# Minibinder design review: addiction module toxin RelE

The target is the bacterial addiction module toxin RelE.

Target sequence: MRIVGRDKLDEFCRAHADSRNWISNWIADTKSASWWSPQDIKAQYATASFLAENRVIFNVKGNRYRMEVLVAYNTGVVIIRWIGTHAEYTKRLS

Starting binder sequence: QSLFSLDLDLFAGFNFSEEEKAFLKKAYAEDFAIFKRAQEEEGETYTEEDFRNDLPEFLKDFKKRQQ

Folding the sequences together gives this model.
């Protein structure tokens, strides 16, 4: 997959050093992955949530953080939309 | 801004059937709509020019995935 908006992840890692290894691994794994459907993502990230309009939510560092992306399965593009704490994500939902 | 830009000689150098071309035009239009919505809502910048520049690699990946 091709990742767009990595600046958001780099900035988040600067503020949350404990997320750095997970995010670095996610970037490497995603760049090497070929996701054709949500099932391909679910097979690799069992706790991922799938929302309307091609939105996918990843659990970062277990239950600590959430990352929302948009996935374009036909072109293999992943757009980083948002990343933050679990509490911030819960507030976004309300 | 339109799928019209996907009808250029961008398929040149690839041995795609007319059925494959029709599928790719439709599939990539769907993805392009996602990119435009993201740009409008959040100011994300995956532009039509970025898409055109990436298109040769997407087509190579499609050929590889057909195996």

Every structure here, and every gain, loss or lack of change in binding, is a computational estimate rather than a measurement.

## 1. E30Q+A38E+D54S

Mutating the binder with E30Q+A38E+D54S was predicted to weaken binding. In helix 1, E30 had grazed target N74 and A38 had grazed target L70 and I79, while D54 in helix 2 had formed a salt bridge with target R2. The candidate could not be placed reliably. Putting a charge beside hydrophobic residues or removing the salt bridge may have hurt, but the effects could not be separated.

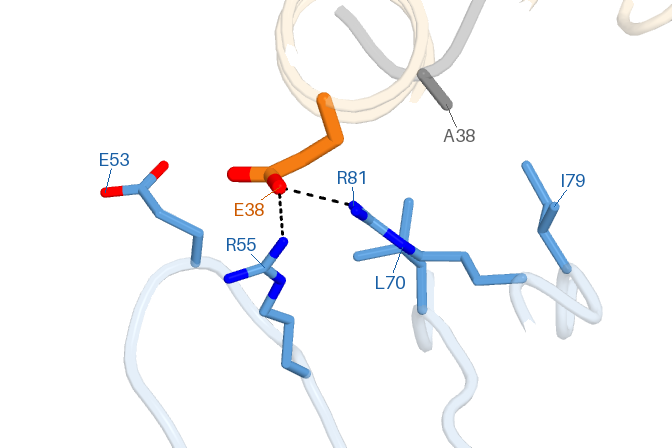
A38E near target E53, R55, L70, I79 and R81, with the old side chain gray, the new one orange and target residues blue. The close-ups each come from a single predicted structure, whose polar contacts are dashed; the text follows the consensus of the predictions, so the two can differ.

## 2. Y28H+A38G+F51E

Y28H+A38G+F51E was predicted to diminish binding. Binder Y28 had rested against target T75, with F51 brushing the same residue and A38 brushing target L70 and I79. No dependable binding mode emerged. Together the mutations removed nonpolar surface and put a flexible glycine in helix 1, either of which could have unsettled the binder.

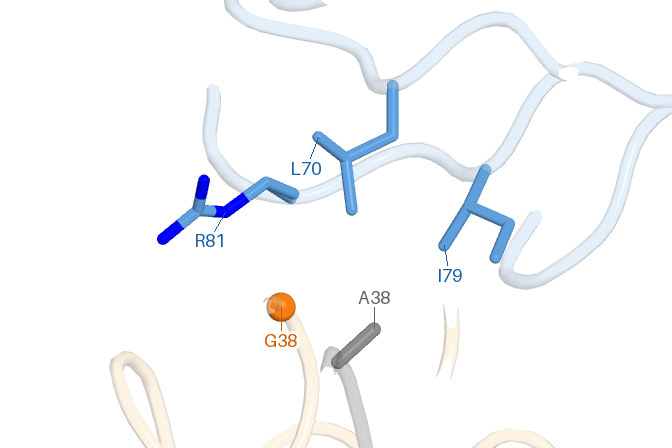
A38G with target L70, I79 and R81.

## 3. F4L

Predicted binding was essentially unchanged by F4L, and the starting design remained the incumbent. Binder F4 sat in a loop with no persistent target contact, so there was little to lose directly, although the candidate's placement was uncertain.

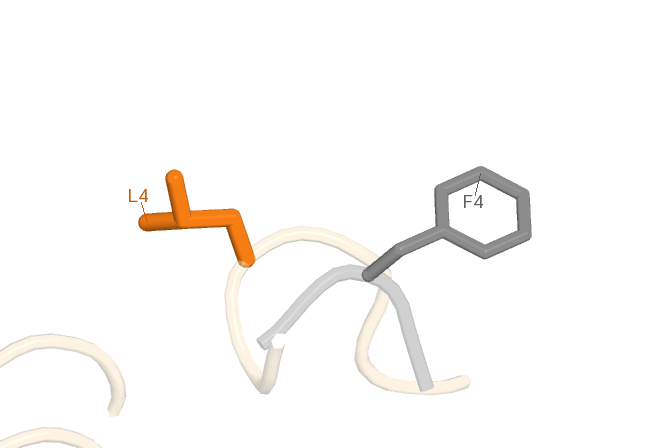
F4L overlaid on the earlier design's pose, with no target residue near enough to draw.

## 4. E44F

E44F was predicted to have little effect on binding and was not kept. The binder's loop glutamate had paired with target K8 and lain against target I79; phenylalanine preserved only the I79 contact. Elsewhere, binder I34 reached target A72, while binder D31 lost a hydrogen bond to target N74. The K8 salt bridge from this position therefore appeared dispensable.

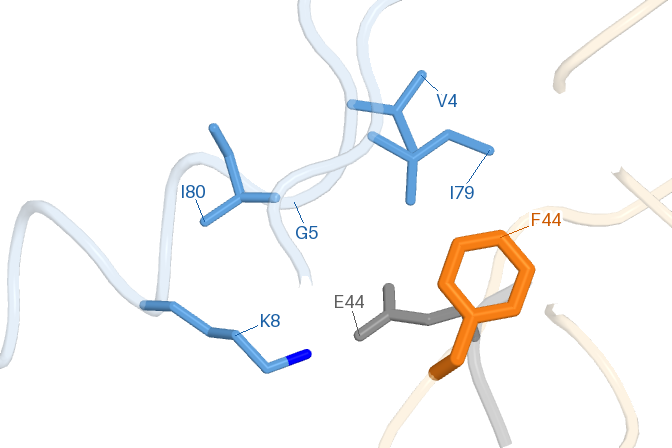
E44F with target V4, G5, K8, I79 and I80.

## 5. D54M

On its own, D54M was predicted to weaken binding. Methionine could not replace the salt bridge from binder D54 to target R2, and the complex lacked a well-defined arrangement. As with the earlier serine, the result was consistent with R2 favoring an acidic partner.

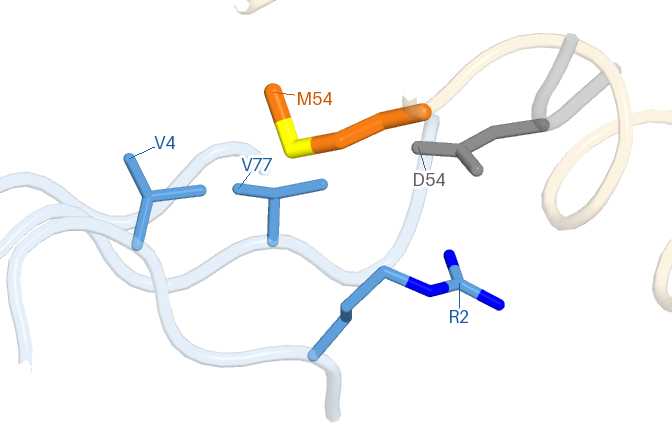
D54M with target R2, V4 and V77.

## 6. D31N+F35S+R65M

Binding was predicted to diminish with D31N+F35S+R65M. Binder D31 had hydrogen-bonded to both the side chains and backbone of target N74 and T75. Binder F35 had covered target A72, V77 and I79, and binder R65 had leaned on target W36. The candidate had no trustworthy placement. Asparagine lacks the charge that helps aspartate accept hydrogen bonds, and serine covers little hydrophobic surface, but no single cause was isolated.

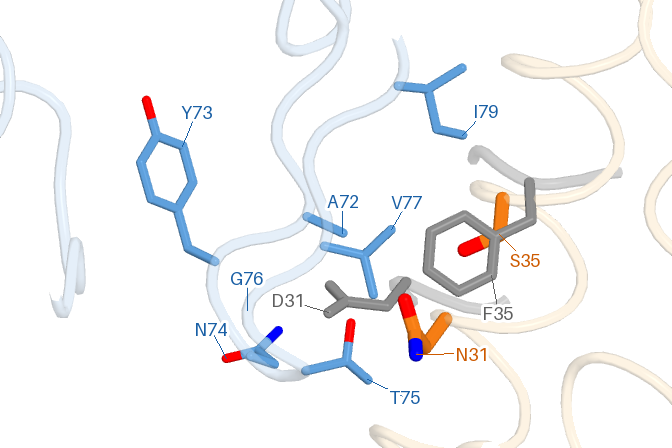
D31N and F35S overlaid on the earlier design's pose, beside target A72, N74, T75, V77 and I79.

## 7. A27G

A27G was predicted to boost binding greatly, and this candidate became the incumbent. In helix 1, alanine had pressed against target N74 while hydrogen-bonding to it through the backbone. Glycine kept that bond without the packing. Binder F23 and F62 now met target W36, and binder R65 gained a hydrogen bond to the backbone of target W35. Removing the methyl group probably let the binder settle more closely, outweighing glycine's usual cost to a helix.

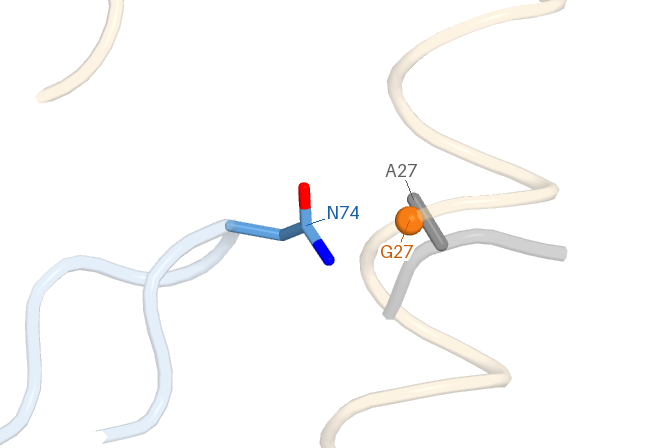
A27G beside target N74.

## 8. I34A+R37K+R65G

A large loss of binding was predicted for I34A+R37K+R65G. Binder I34 had contacted target N54 and L70, and binder R37 had formed a salt bridge with target E53. Binder R65 had lain against target W36 while hydrogen-bonding to the backbone of target W35, Y73 and N74. The candidate's position was unresolved. Lysine preserved the charge at 37, so the truncations at 34 and 65 were likelier causes, though neither was tried alone.

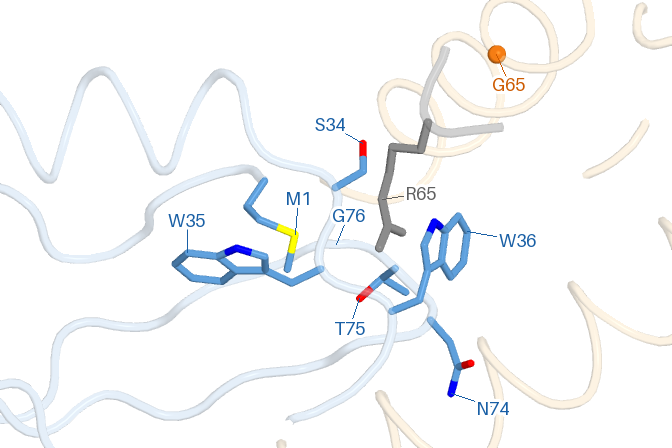
R65G overlaid on the earlier design's pose, near target W35, W36, N74 and T75.

## 9. E41H

E41H was predicted to weaken binding sharply, with no reliable binding mode remaining. Binder E41 in helix 1 had sat near the like-charged target E53, so relieving that repulsion did not explain the result. In the starting design, however, E41 had also paired with target R81, suggesting that an acid suited the wider surroundings.

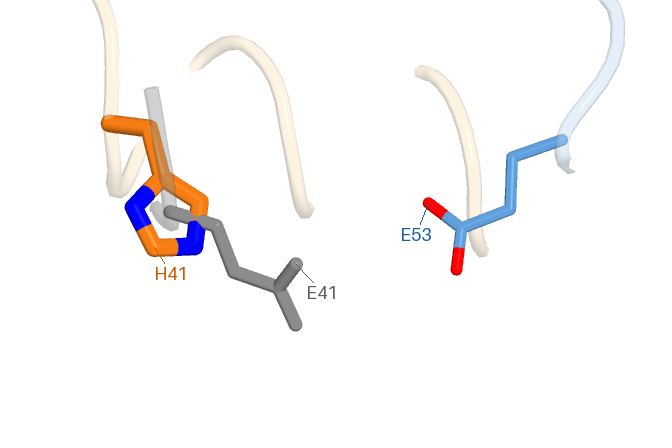
E41H overlaid on the earlier design's pose, beside target E53.

## 10. I34L

I34L left predicted binding about the same, and the A27G incumbent stayed. Leucine kept isoleucine's contacts with target N54 and L70 and extended to target E53 and A72. Binder E42 gained a salt bridge with target R92, but binder R37 lost its bridge to target E53. These changes may have offset one another.

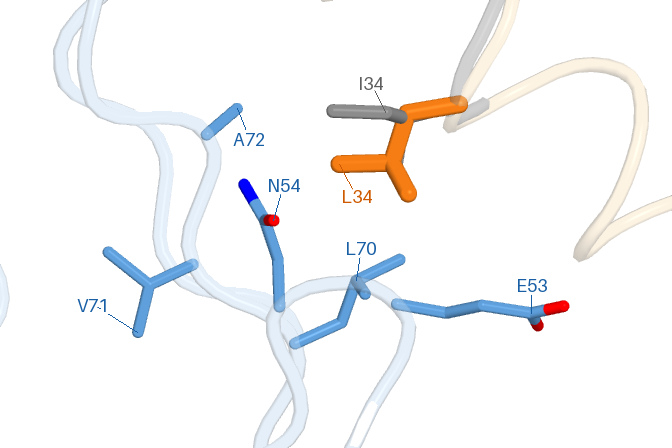
I34L with target E53, N54, L70, V71 and A72.

## 11. F58M

F58M was predicted to diminish binding substantially. In helix 2, phenylalanine had spanned target T75 and V77, whereas methionine reached only T75. The binder shifted, losing the backbone bond from its G27 to target N74 and the contact between its F23 and target W36. A new hydrogen bond from binder E30 to target N74 did not compensate. The rigid ring seemed to help hold the binder in register.

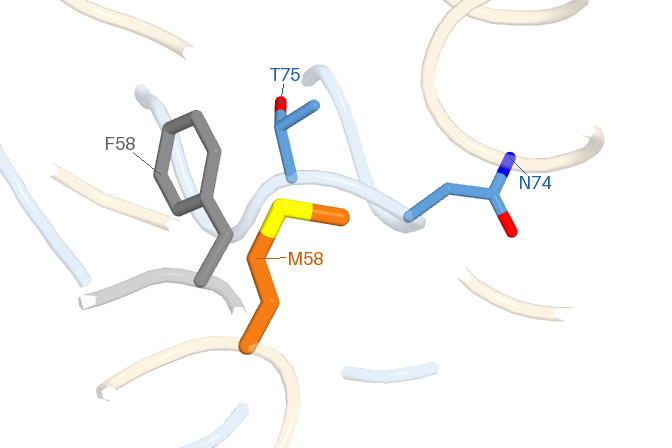
F58M near target N74 and T75, with the old binder overlaid on the new pose.

## 12. F58W

With F58W, too, binding was predicted to weaken markedly. No credible placement emerged once tryptophan replaced the phenylalanine lying over target T75 and V77. Since both a flexible chain and a larger ring fared poorly, the site probably required phenylalanine's particular size and shape.

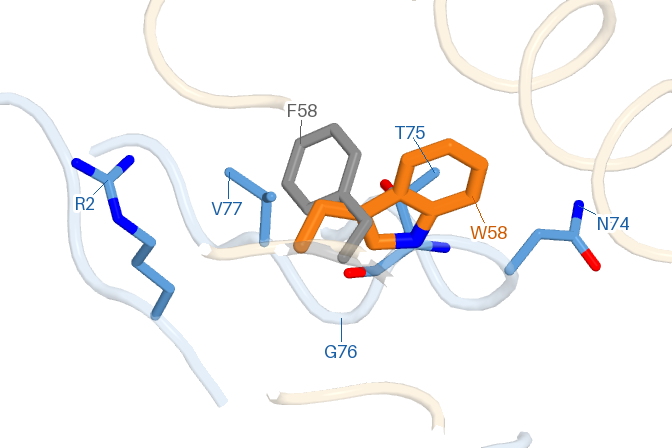
F58W with target R2, N74, T75, G76 and V77.

## 13. Y28F

Y28F was predicted to strengthen binding and was carried forward. Both rings lay against target N74 and T75, and the tyrosine hydroxyl had made no hydrogen bond to the target. Binder I34 gained contact with target A72, binder F35 with target T75, and binder E41 paired with target R81, while binder Y46 left target V4 and I79. Dropping the hydroxyl may have eased burial of the ring and let helix 1 seat better.

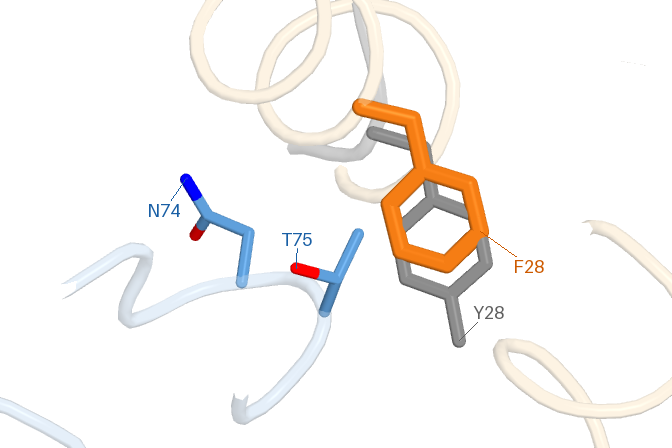
Y28F beside target N74 and T75.

## 14. S5V+L24I+T45E

A further boost in binding was predicted for S5V+L24I+T45E, which became the incumbent. Binder positions 5 and 45 lay in loops and 24 in helix 1, and none touched the target consistently before or after. The contacts did not explain the gain.

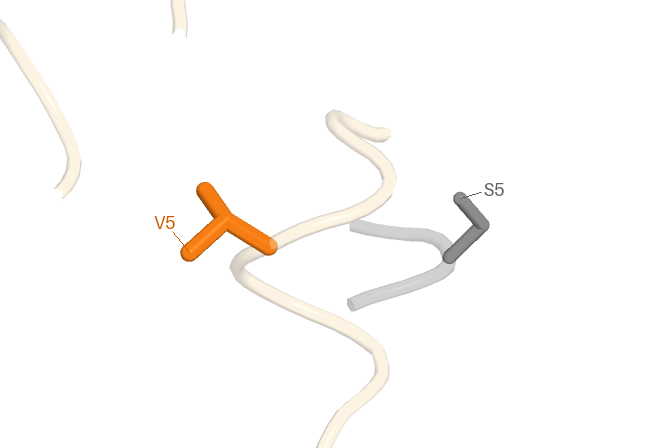
S5V with the old binder overlaid on the new pose and no target residue near enough to draw.

## 15. F23R+I34V+F35H

F23R+I34V+F35H was predicted to strengthen binding, and all three mutations were retained. Binder F23 had by now only skimmed target N74, and arginine made no lasting contact. Valine at 34 kept target N54 and A72 but released L70. Histidine at 35 still covered target A72 and V77, gave up I79, and hydrogen-bonded to T75 where phenylalanine had merely touched it. Binder E41 also gained a salt bridge with target R55. A polar ring plausibly suited this border between polar and hydrophobic surface, but the credit belonged to the combination.

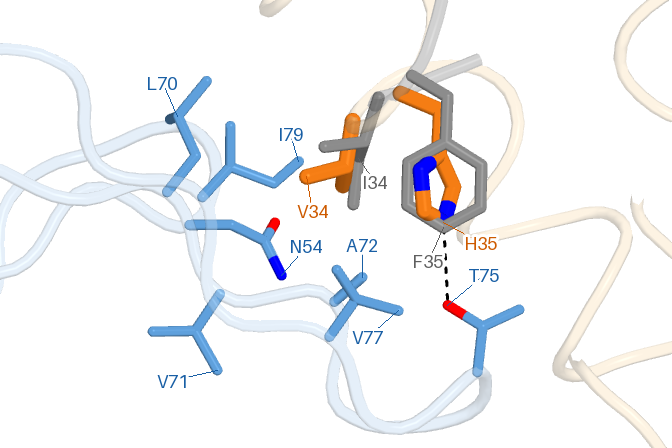
F35H and I34V with target N54, L70, A72, T75, V77 and I79.

## 16. E42R+E57W+D61N

The E42R+E57W+D61N candidate was predicted to bind more weakly. Binder E42 had formed salt bridges with target K8 and R81, whereas arginine only brushed target G5, D7, K8 and I80. Binder E57 and D61 had both paired with target R2. W57 instead lay against target R2 and V77, and N61 hydrogen-bonded to the backbone of target T75 and G76. These contacts apparently could not make up for the combined loss of acids facing basic residues.

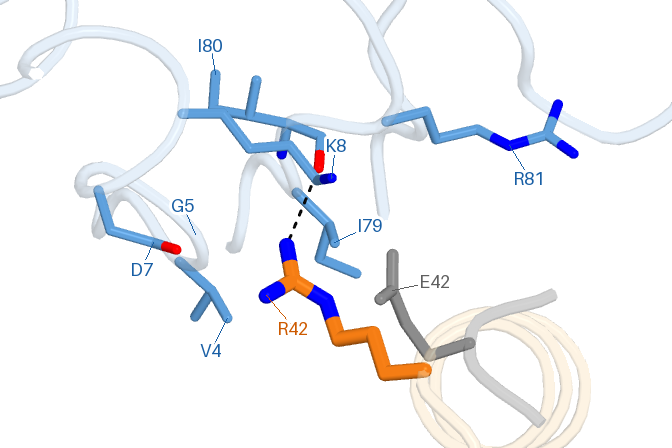
E42R with target G5, D7, K8, I80 and R81.

## 17. G27P+H35M+F62Y

G27P+H35M+F62Y was predicted to diminish binding severely. Proline kept the backbone bond to target N74 but restored packing there, as alanine had, and could have distorted helix 1. Methionine at 35 touched target T75, V77 and I79 but lost the A72 contact and the T75 hydrogen bond. Tyrosine at 62 stayed against target W36. The first two mutations looked more disruptive, though none was isolated.

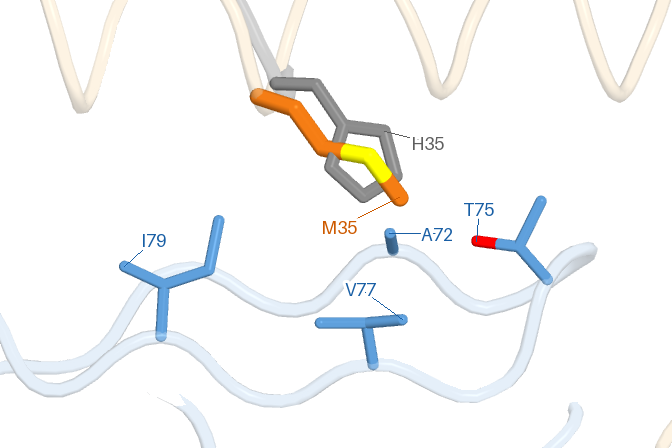
H35M with target A72, T75, V77 and I79.

## 18. V34N

Predicted binding fell steeply with V34N. Valine had contacted target N54 and A72, while asparagine touched only L70. The neighboring binder H35 moved toward target I79, losing A72, V77 and its hydrogen bond to T75. Given that isoleucine, leucine and valine had all been accommodated, position 34 appeared to need a branched hydrophobic side chain.

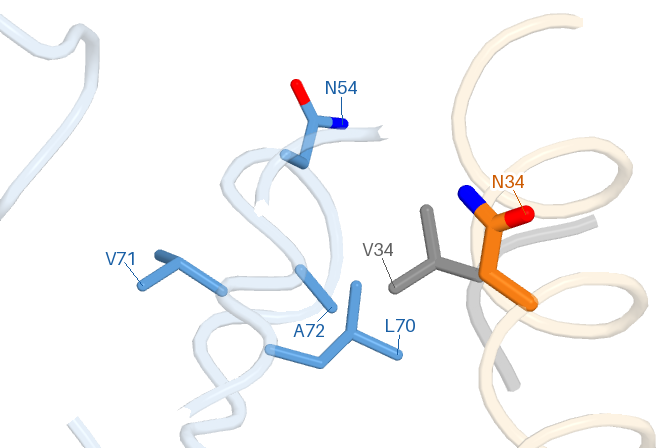
V34N with target N54, L70, V71 and A72.

## 19. F62G

F62G was predicted to weaken binding drastically. The helix 2 phenylalanine had rested against target W36, and glycine made no stable contact. Binder F28 also lost target N74, and binder H35 lost target A72 and its bond to T75. Removing the ring, and perhaps loosening the helix, seemed to disturb the center of the interface.

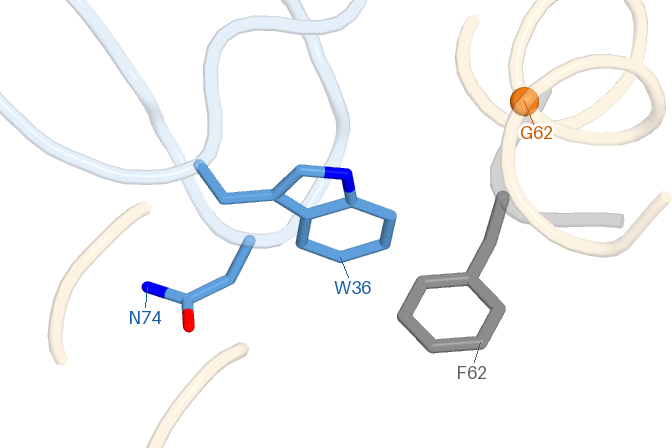
F62G with target W36 and N74.

## What the predictions favored

Candidate 15 was the best design overall, predicted with a well-defined interface to bind far more strongly than the start. It carried S5V+F23R+L24I+A27G+Y28F+I34V+F35H+T45E.

Final binder sequence: QSLFVLDLDLFAGFNFSEEEKARIKKGFAEDFAVHKRAQEEEGEEYTEEDFRNDLPEFLKDFKKRQQ

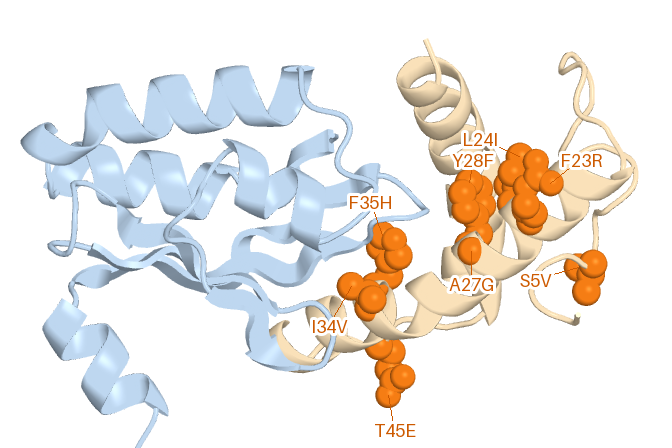
The final complex, with the target pale blue, the binder pale orange and side chains differing from the start as orange spheres.

The modelled interface centered on target N74 and T75 and the adjacent A72 and V77. Here the predictions favored glycine at binder position 27, phenylalanine at 28 and 58, and a branched hydrophobic residue at 34. Binder D31 and H35 supplied hydrogen bonds, although neither was varied alone. At target W36, the predictions favored an aromatic ring at binder position 62, with binder R65 bonding to the nearby target backbone.

Around this center, the predictions favored complementary charges: binder E41 and E42 facing target K8, R55 and R81, binder E57 and D61 facing target R2, and binder R37 facing target E53. They argued against removing those acids or D54, adding bulk at 27, replacing F58, making 34 polar, or stripping the ring from 62.